# An antibody Fv against an actinomycete PqqD family protein

A threonine sat at the centre of this site on the target, a PqqD family protein from Actinomycetes, linking a strand to a helix. Around it lay hydrophobic side chains and a scattering of acidic ones. All structures and outcomes here were computed rather than measured, with each effect judged by comparing predicted interfaces.

Target sequence: MTPDSVPVPRLDVRFRNIRGQVLIARGEDALELTEAAAFVFRRIDGTRTVRRIGEELAAEYGIGADEAVTDAGDVLTHLAEAGFIGVEAPSS

Starting Fv: VH: QVQLVQSGAEVKKPGSSVKVSCKASGYTFTIYRISWVRQAPGQGLEWIGGIGPHSGNTNYNAKFQGRVTITVDKSTTTAYMELSSLRSEDTAVYFCARGYEKFILSGGDVWGQGTTVTVSS VL: DIQMTQSPSSLSASVGDRVTITCKASQSIRDFLAWYQQKPGKAPKFLIYAASKLQSGVPDRFSGSGSGTDFTLTISSLQPEDFATYFCQQDRLTPLTFGQGTKLEIK

The predicted pose of the binder on its target:
Amino acid sequence: MTPDSVPVPRLDVRFRNIRGQVLIARGEDALELTEAAAFVFRRIDGTRTVRRIGEELAAEYGIGADEAVTDAGDVLTHLAEAGFIGVEAPSS
Amino acid sequence: QVQLVQSGAEVKKPGSSVKVSCKASGYTFTIYRISWVRQAPGQGLEWIGGIGPHSGNTNYNAKFQGRVTITVDKSTTTAYMELSSLRSEDTAVYFCARGYEKFILSGGDVWGQGTTVTVSS
Amino acid sequence: DIQMTQSPSSLSASVGDRVTITCKASQSIRDFLAWYQQKPGKAPKFLIYAASKLQSGVPDRFSGSGSGTDFTLTISSLQPEDFATYFCQQDRLTPLTFGQGTKLEIK
């Protein structure tokens, strides 16, 4: 994903916290997230760009904005490839 | 450079507790998970648990639930693992490791040097 | 819990040999699989993540493949420094679990 990409939530994905394990699930498929990935996942609303999510991540964790935008893009690409989120076609 | 440095070897009696430290440097401590893994002599690797340093949220292997406490001190960028009610089968080298991914549960790309804990009567 | 089973438990080989080590998960872990190298008295060294991606600084003779439940680590031309114990690890779900290890020895 690029910084201008807009990740899209999937209606068939559930977010669960089980005794400190943060899980997202789709059908029989499940993925355990770190707390930082859960932060990024919860910012997926179909309107926030990767850049905006990265900037929010940078503010929360006290890391550089460029690093955080790259990090957000990487995790969002992984989640999309794993089928837990959607992606609108990038404009650039 | 990214580095994890652990406290020194411990010799303990059964029924006591041990607390191992893991000092992190060279990266933003709060964004990467820290895991604790042990290795008994001649044995494989066993995951004990992990912690997210930003929130302090932990998860533990059920085998150790009730006996292990993992904590962090953000001001010193140090993680701790305390194991109580020690038994002889707890004799092992204990490692801390930083997760290789910031955002996905992961194994460790950087490991501490290990702390030998010997439990004997 | 997801059990990881490695084969073989030990292996003897010569410098220059092609070596394959396998790892099987008790349920699908997709590509959430890492490989480590460990020498006696040392911490594990991270080699491969996401089943097939080489960590920076790892020689090209190491490669990983597989998805789902069946995974392989291949060393294409064994070097003297490659004699060690190798572990796979799943990182899809806690508890994170390791294979029992494969000891690679010089013949």
């Amino acid at each position: 994903m690029t910084p201008d990409s807009v990740p899209v939530p999937r209606l068939d994905v559930r977010f669960r916290n089980i005794r400190g394990q943060v899980l997202i699930a789709r059908g029989e498929d499940a993925l355990e997230l770190t707390e930082a990935a859960a932060f990024v996942f919860r910012r997926i609303d179909g309107t926030r760009t990767v850049r905006r999510i990265g900037e929010e991540l940078a503010a929360e964790y006290g890391i550089g904005a460029d690093e955080a935008v790259t990090d957000a893009g990487d995790v969002l690409t992984h989640l999309a490839e794993a089928g837990f989120i959607g992606v609108e076609a990038p404009s650039s | 450079q990214v580095q994890l440095v652990q406290s020194g070897a411990e010799v303990k009696k059964p029924g006591s507790s041990v607390k191992v430290s893991c000092k992190a440097s060279g990266y933003t401590f709060t964004i990467y998970r820290i895991s604790w893994v042990r290795q008994a002599p001649g044995q494989g690797l066993e995951w004990i648990g992990g912690i997210g340093p930003h929130s302090g949220n932990t998860n533990y292997n059920a085998k150790f639930q009730g006996r292990v406490t993992i904590t962090v001190d953000k001001s010193t960028t140090t993680a701790y693992m305390e194991l109580s009610s020690l038994r002889s089968e707890d004799t092992a080298v204990y490692f801390c490791a930083r997760g290789y991914e910031k955002f996905i549960l992961s194994g460790g790309d950087v490991w501490g040097q290990g702390t030998t804990v010997t439990v004997s009567s | 819990d997801i059990q990881m089973t490695q084969s073989p438990s030990s292996l003897s080989a010569s410098v220059g040999d092609r070596v394959t080590i396998t790892c099987k998960a008790s349920q699908s872990i997709r590509d959430f699989l890492a490989w480590y190298q460990q020498k006696p008295g040392k911490a594990p060294k991270f080699l491969i993540y996401a089943a097939s991606k080489l960590q920076s600084g790892v020689p090209d003779r190491f490669s990983g493949s597989g998805s789902g439940t069946d995974f392989t680590l291949t060393i294409s031309s064994l070097q003297p420094e490659d004699f060690a114990t190798y572990f796979c690890q799943q990182d899809r779900l806690t508890p994170l679990t390791f294979g029992q290890g494969t000891k690679l020895e010089i013949k």

Binder residues carry H: or L: for the heavy or light chain and are numbered sequentially along each; unprefixed residues belong to the target. In the starting model, CDR-H3 lay across the central Thr34, the other heavy-chain loops reached toward Glu35, Glu60 and Tyr61, and the light chain met the strand from Asp29 to Glu32.

## Round 1: H:Arg33His

The binder bearing H:Arg33His was predicted to stick to the target less well than the starting design, which remained the running best. The CDR-H1 arginine had rested against Thr34. Histidine may have been too short to do likewise, but the variant could not be placed reliably.

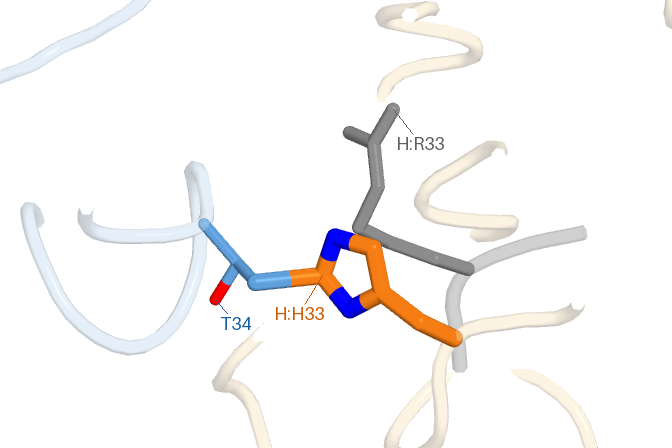
H:Arg33His beside Thr34, with the old side chain in gray, the new one in orange and the target in blue. Each close-up shows one of several predicted models, with close polar atoms joined by dashes; a bond that most other predictions lack is treated as absent in the text.

## Round 2: H:His54Tyr

The H:His54Tyr variant was compared with the running best, and its predicted binding was worse. In CDR-H2, the histidine had hydrogen-bonded to Glu60 while lying against it and Tyr61. No trustworthy pose emerged for the variant, so a poor fit of the longer tyrosine was only a guess.

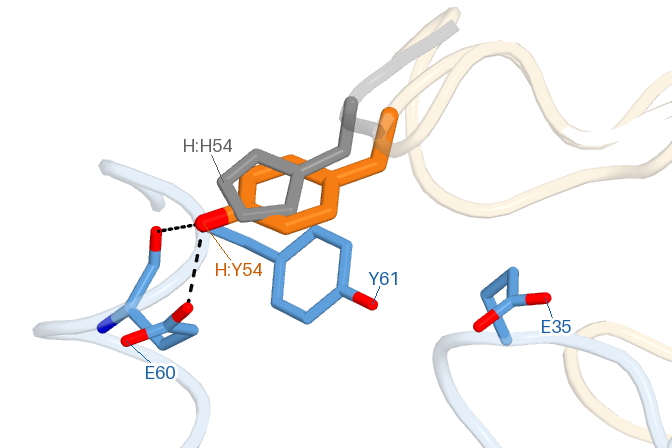
H:His54Tyr with Glu35, Glu60 and Tyr61.

## Round 3: H:Thr30Trp

Here H:Thr30Trp lowered predicted binding. The CDR-H1 threonine had only grazed Tyr61. A bulky indole might have crowded this edge of the interface, though the modelled complex was too uncertain to tell.

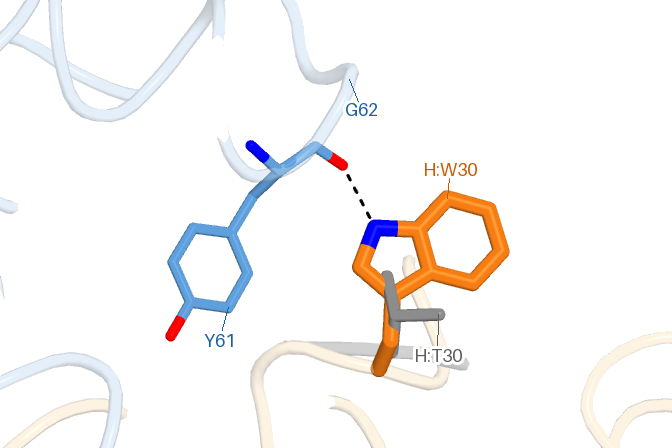
H:Thr30Trp near Tyr61 and Gly62.

## Round 4: H:Ile104Tyr

With H:Ile104Tyr, the binder was expected to hold the target better, and it became the running best. The CDR-H3 isoleucine had contacted only His78. Tyrosine reached Leu31 and Leu33 on the strand and Val75, His78 and Leu79 on a helix, adding a hydrogen bond to His78. A ring with a polar tip seemed well matched to a greasy patch bordered by histidine.

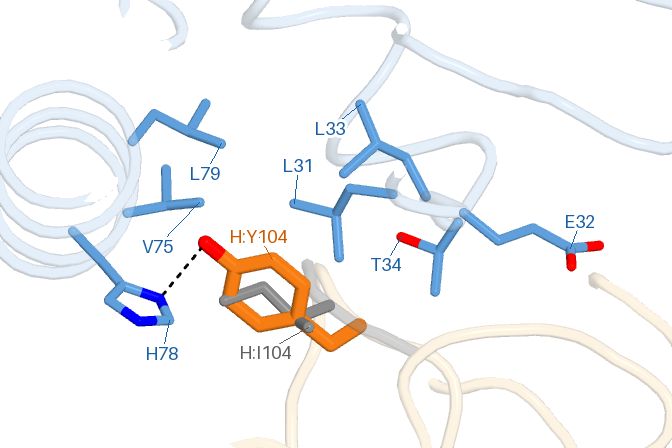
H:Ile104Tyr among Leu31, Leu33, Val75, His78 and Leu79.

## Round 5: H:Ser55Arg

Set against the running best, H:Ser55Arg was judged about equivalent in modelled binding and was not kept. The CDR-H2 serine had hydrogen-bonded to Glu35 through both backbone and side chain. Arginine instead leaned on Glu35 and formed a salt bridge with Glu60, apparently an even trade.

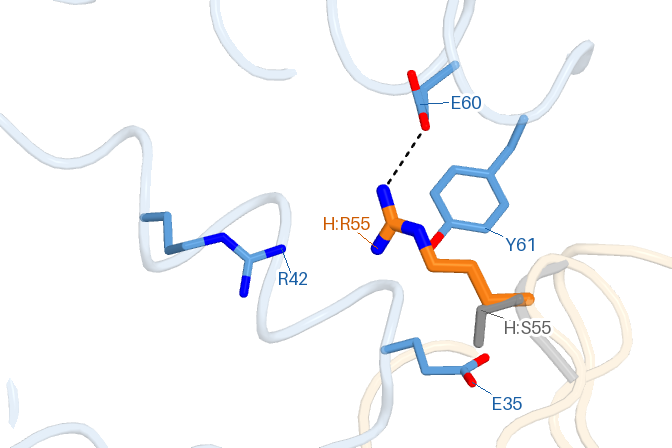
H:Ser55Arg with Glu35, Arg42, Glu60 and Tyr61.

## Round 6: H:Arg33Ala

H:Arg33Ala lowered computed binding sharply. It removed most of the side chain that had lain against Thr34, and the variant had no dependable pose. Taken with the histidine result, this suggested a need for arginine's reach or charge, although that single contact hardly explained so large a loss.

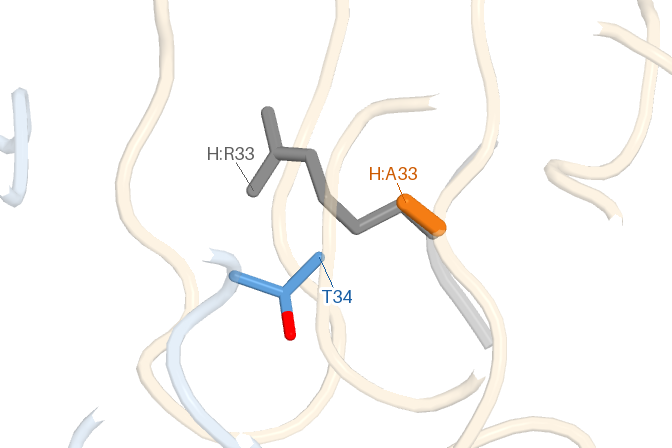
H:Arg33Ala near Thr34, with the variant laid onto the earlier design's pose.

## Round 7: H:Leu105Ile

The binder carrying H:Leu105Ile was predicted to stick better than the running best and replaced it. Leucine at this CDR-H3 position had touched Glu32, whereas isoleucine touched Leu33 too. Beta-branched residues favour an extended backbone, which may have helped the loop lie along the target strand.

Elsewhere, hydrogen bonds appeared from H:Asn57 to the Gly20 backbone and from the L:Thr94 backbone to Gln21. H:Ile31 lost contact with Ile63, and H:Tyr104 with Leu31 and Val75, so the gain could not be traced to one interaction.

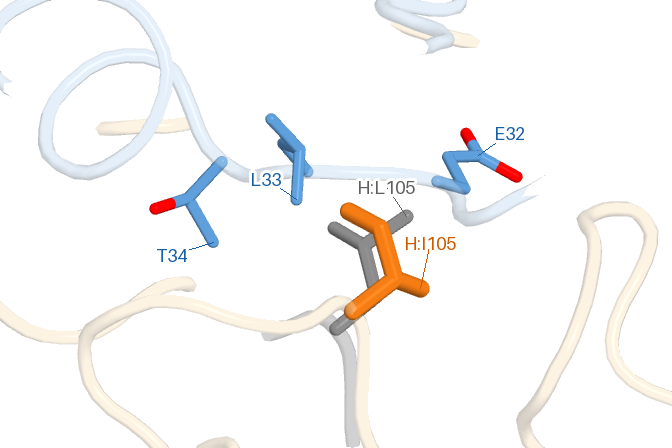
H:Leu105Ile alongside Glu32, Leu33 and Thr34.

## Round 8: H:Lys102Gln

The H:Lys102Gln variant was judged far worse than the running best in predicted binding. This CDR-H3 lysine had made salt bridges with Glu67 and Asp71, while its backbone hydrogen-bonded to Thr34. The variant's placement was uncertain, but neutral glutamine cannot form salt bridges, making the lost charge the likeliest cause.

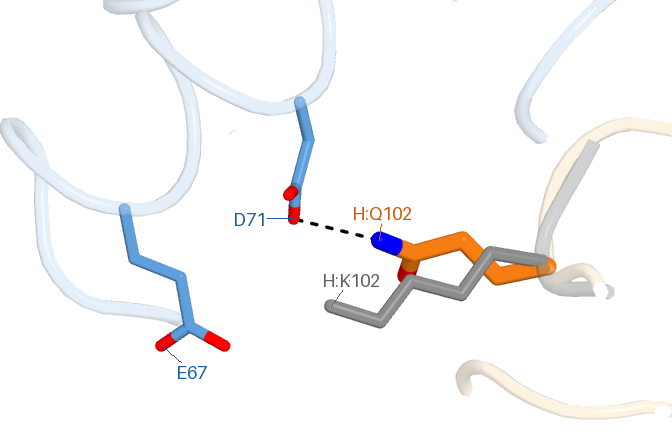
H:Lys102Gln with Glu67 and Asp71.

## Round 9: H:Phe103Leu

Here H:Phe103Leu weakened modelled binding. The CDR-H3 phenylalanine had nestled among Ala36, Ala37, Leu57, Asp71 and Val75. Leucine kept most of those neighbours and a hydrogen bond to Thr34, but lost Leu57 and the backbone-to-backbone bond with Thr34. Filling this pocket probably took the ring's size as well as its hydrophobicity.

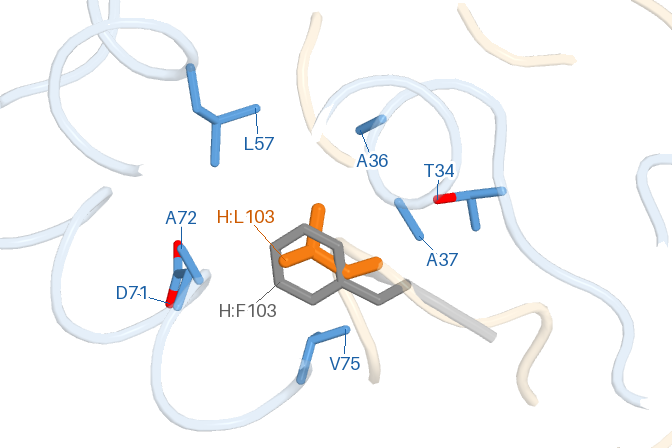
H:Phe103Leu amid Thr34, Ala36, Ala37, Leu57, Asp71 and Val75.

## Round 10: H:Glu101Asp

The binder bearing H:Glu101Asp was expected to grip the target better, and the edit joined H:Ile104Tyr and H:Leu105Ile in the running best. The glutamate had made no consistent target contact, and aspartate merely brushed Thr34, so direct contacts did not explain the result.

The shorter side chain may have changed how CDR-H3 settled. H:Ile105 gained a backbone-to-backbone hydrogen bond with Glu32 and H:Ile31 regained Ile63, while the bonds to Gly20 and Gln21 acquired in round 7 disappeared.

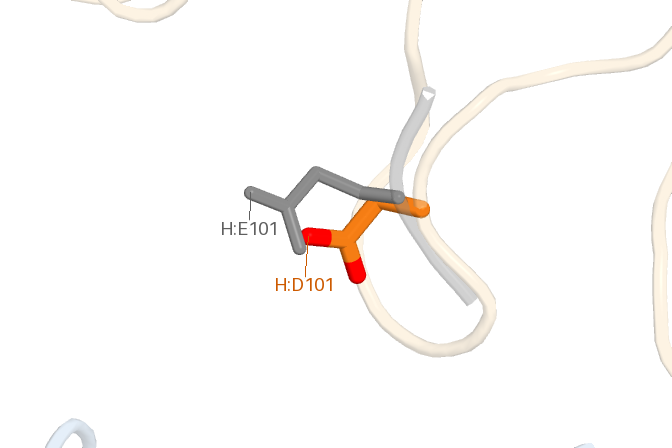
H:Glu101Asp, with no target residue close enough to be drawn.

## Round 11: L:Thr94Glu

Compared with the running best, L:Thr94Glu came out worse in computed binding. The CDR-L3 threonine had hydrogen-bonded to Gln21 and Glu32 through its hydroxyl. Glutamate kept only the bond from its backbone to Glu32 and brought two negative charges together, presumably adding repulsion to the lost bonds. H:Arg33 also left Thr34, and new contacts of H:Ile31 with Ala36 and H:Ile105 with Thr34 evidently did not compensate.

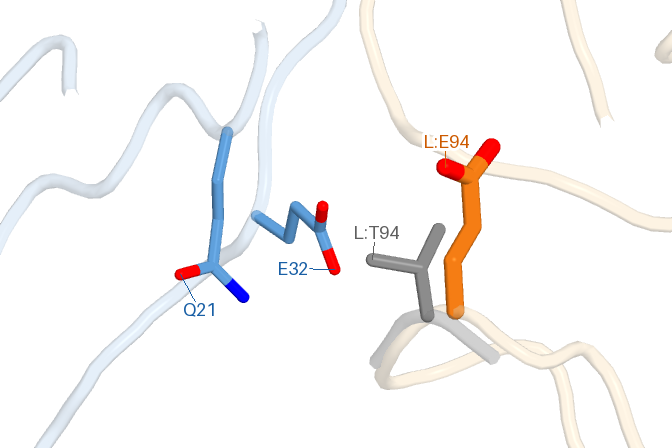
L:Thr94Glu beside Gln21 and Glu32.

## Round 12: H:Asn57Lys

H:Asn57Lys kept predicted binding roughly steady and was not carried forward. Both side chains at this CDR-H2 position only skimmed Gly20 and Glu35. Lysine formed no salt bridge, which suggested that a positive charge gained little merely by being near an acid.

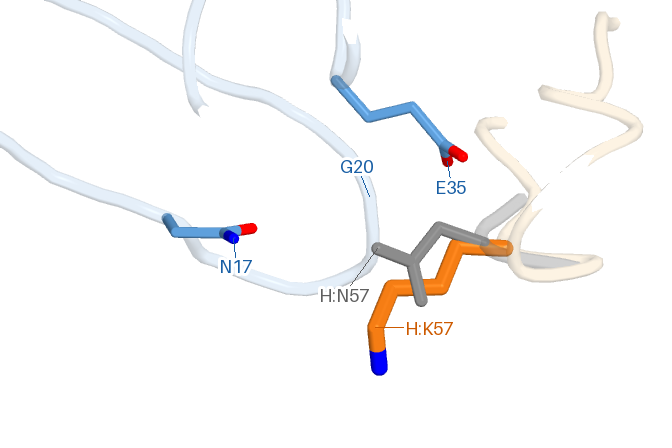
H:Asn57Lys near Asn17, Gly20 and Glu35.

## Round 13: H:Ser55His

With H:Ser55His, the binder was predicted to stick about as well as the running best, which stayed unchanged. Histidine preserved serine's hydrogen bond to Glu35 and added packing against it, while H:Ile105 picked up Thr34. Since arginine had also made little difference, this position appeared to tolerate polar side chains of quite different sizes.

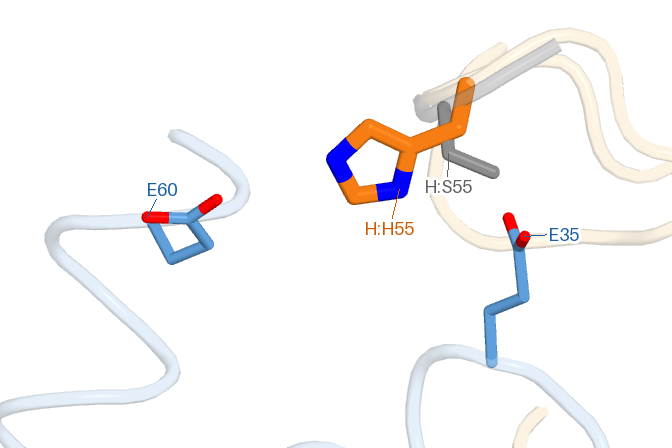
H:Ser55His with Glu35 and Glu60.

## Round 14: H:Tyr104Ile

The H:Tyr104Ile variant, which restored the starting residue, was judged far worse than the running best in modelled binding. Tyrosine had lain against Leu33 and His78 and hydrogen-bonded to the latter, whereas isoleucine made only glancing contact with Glu32 and Thr34. Although H:Asn57 gained contact with Gly20, H:Ile105 lost both Leu33 and its backbone pairing with Glu32. The tyrosine therefore seemed to help seat its neighbour too.

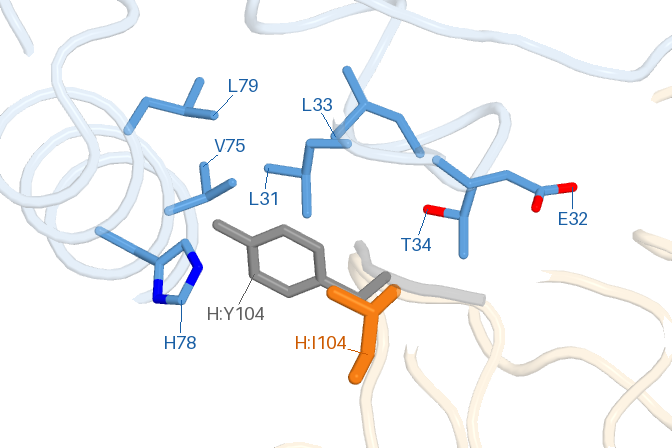
H:Tyr104Ile with Glu32, Leu33, Thr34 and His78.

## Round 15: H:Tyr104Gly

Here H:Tyr104Gly greatly reduced predicted binding. Glycine gave up the contacts with Leu33 and His78 and scarcely reached Glu32 and Thr34. H:Phe103 lost a backbone hydrogen bond to Thr34, and H:Ile105 lost its pairing with Glu32 while gaining contact with Thr34. Added flexibility may have contributed, but the similar outcome with isoleucine pointed to the missing ring and hydroxyl.

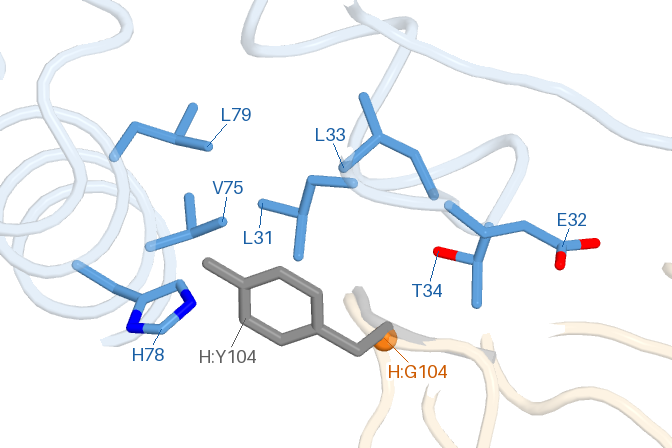
H:Tyr104Gly with Leu31 through Thr34, Val75, His78 and Leu79.

## The best design and what the target wanted

The best design was that of round 10, combining H:Glu101Asp, H:Ile104Tyr and H:Leu105Ile. It was predicted to bind far better than the start, with a confidently modelled interface.

Final Fv: VH: QVQLVQSGAEVKKPGSSVKVSCKASGYTFTIYRISWVRQAPGQGLEWIGGIGPHSGNTNYNAKFQGRVTITVDKSTTTAYMELSSLRSEDTAVYFCARGYDKFYISGGDVWGQGTTVTVSS VL: DIQMTQSPSSLSASVGDRVTITCKASQSIRDFLAWYQQKPGKAPKFLIYAASKLQSGVPDRFSGSGSGTDFTLTISSLQPEDFATYFCQQDRLTPLTFGQGTKLEIK

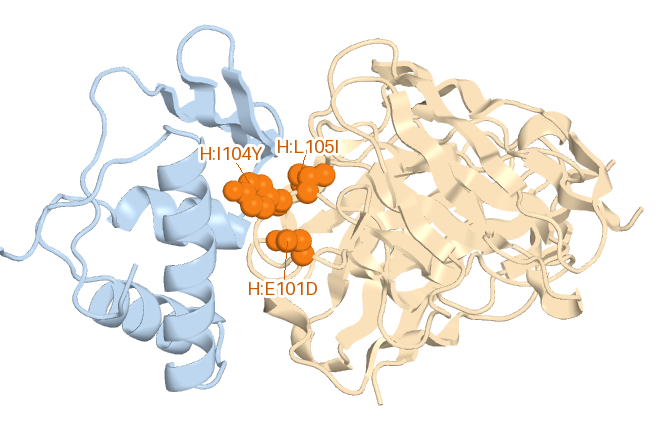
The whole final complex, with the target in pale blue, the binder in pale orange and the side chains that differ from the start as orange spheres.

Above all, the predictions favoured a closely fitted CDR-H3. That meant a positive charge at H:102 for Glu67 and Asp71, an aromatic ring at H:103 reaching Leu57, and tyrosine at H:104 against Leu33 and His78. They also preferred isoleucine to leucine at H:105, along the target strand, and aspartate to glutamate at H:101, probably for indirect reasons.

Around that core, they favoured keeping arginine at H:33 against Thr34, histidine at H:54 for Glu60, and a small, neutral hydrogen-bonding residue at L:94. Positions H:55 and H:57 accepted the polar replacements tried without clear benefit. The changes they argued against were shrinking H:33, H:103 or H:104, neutralising H:102, putting larger rings at H:30 or H:54, and setting an acid at L:94 beside Glu32.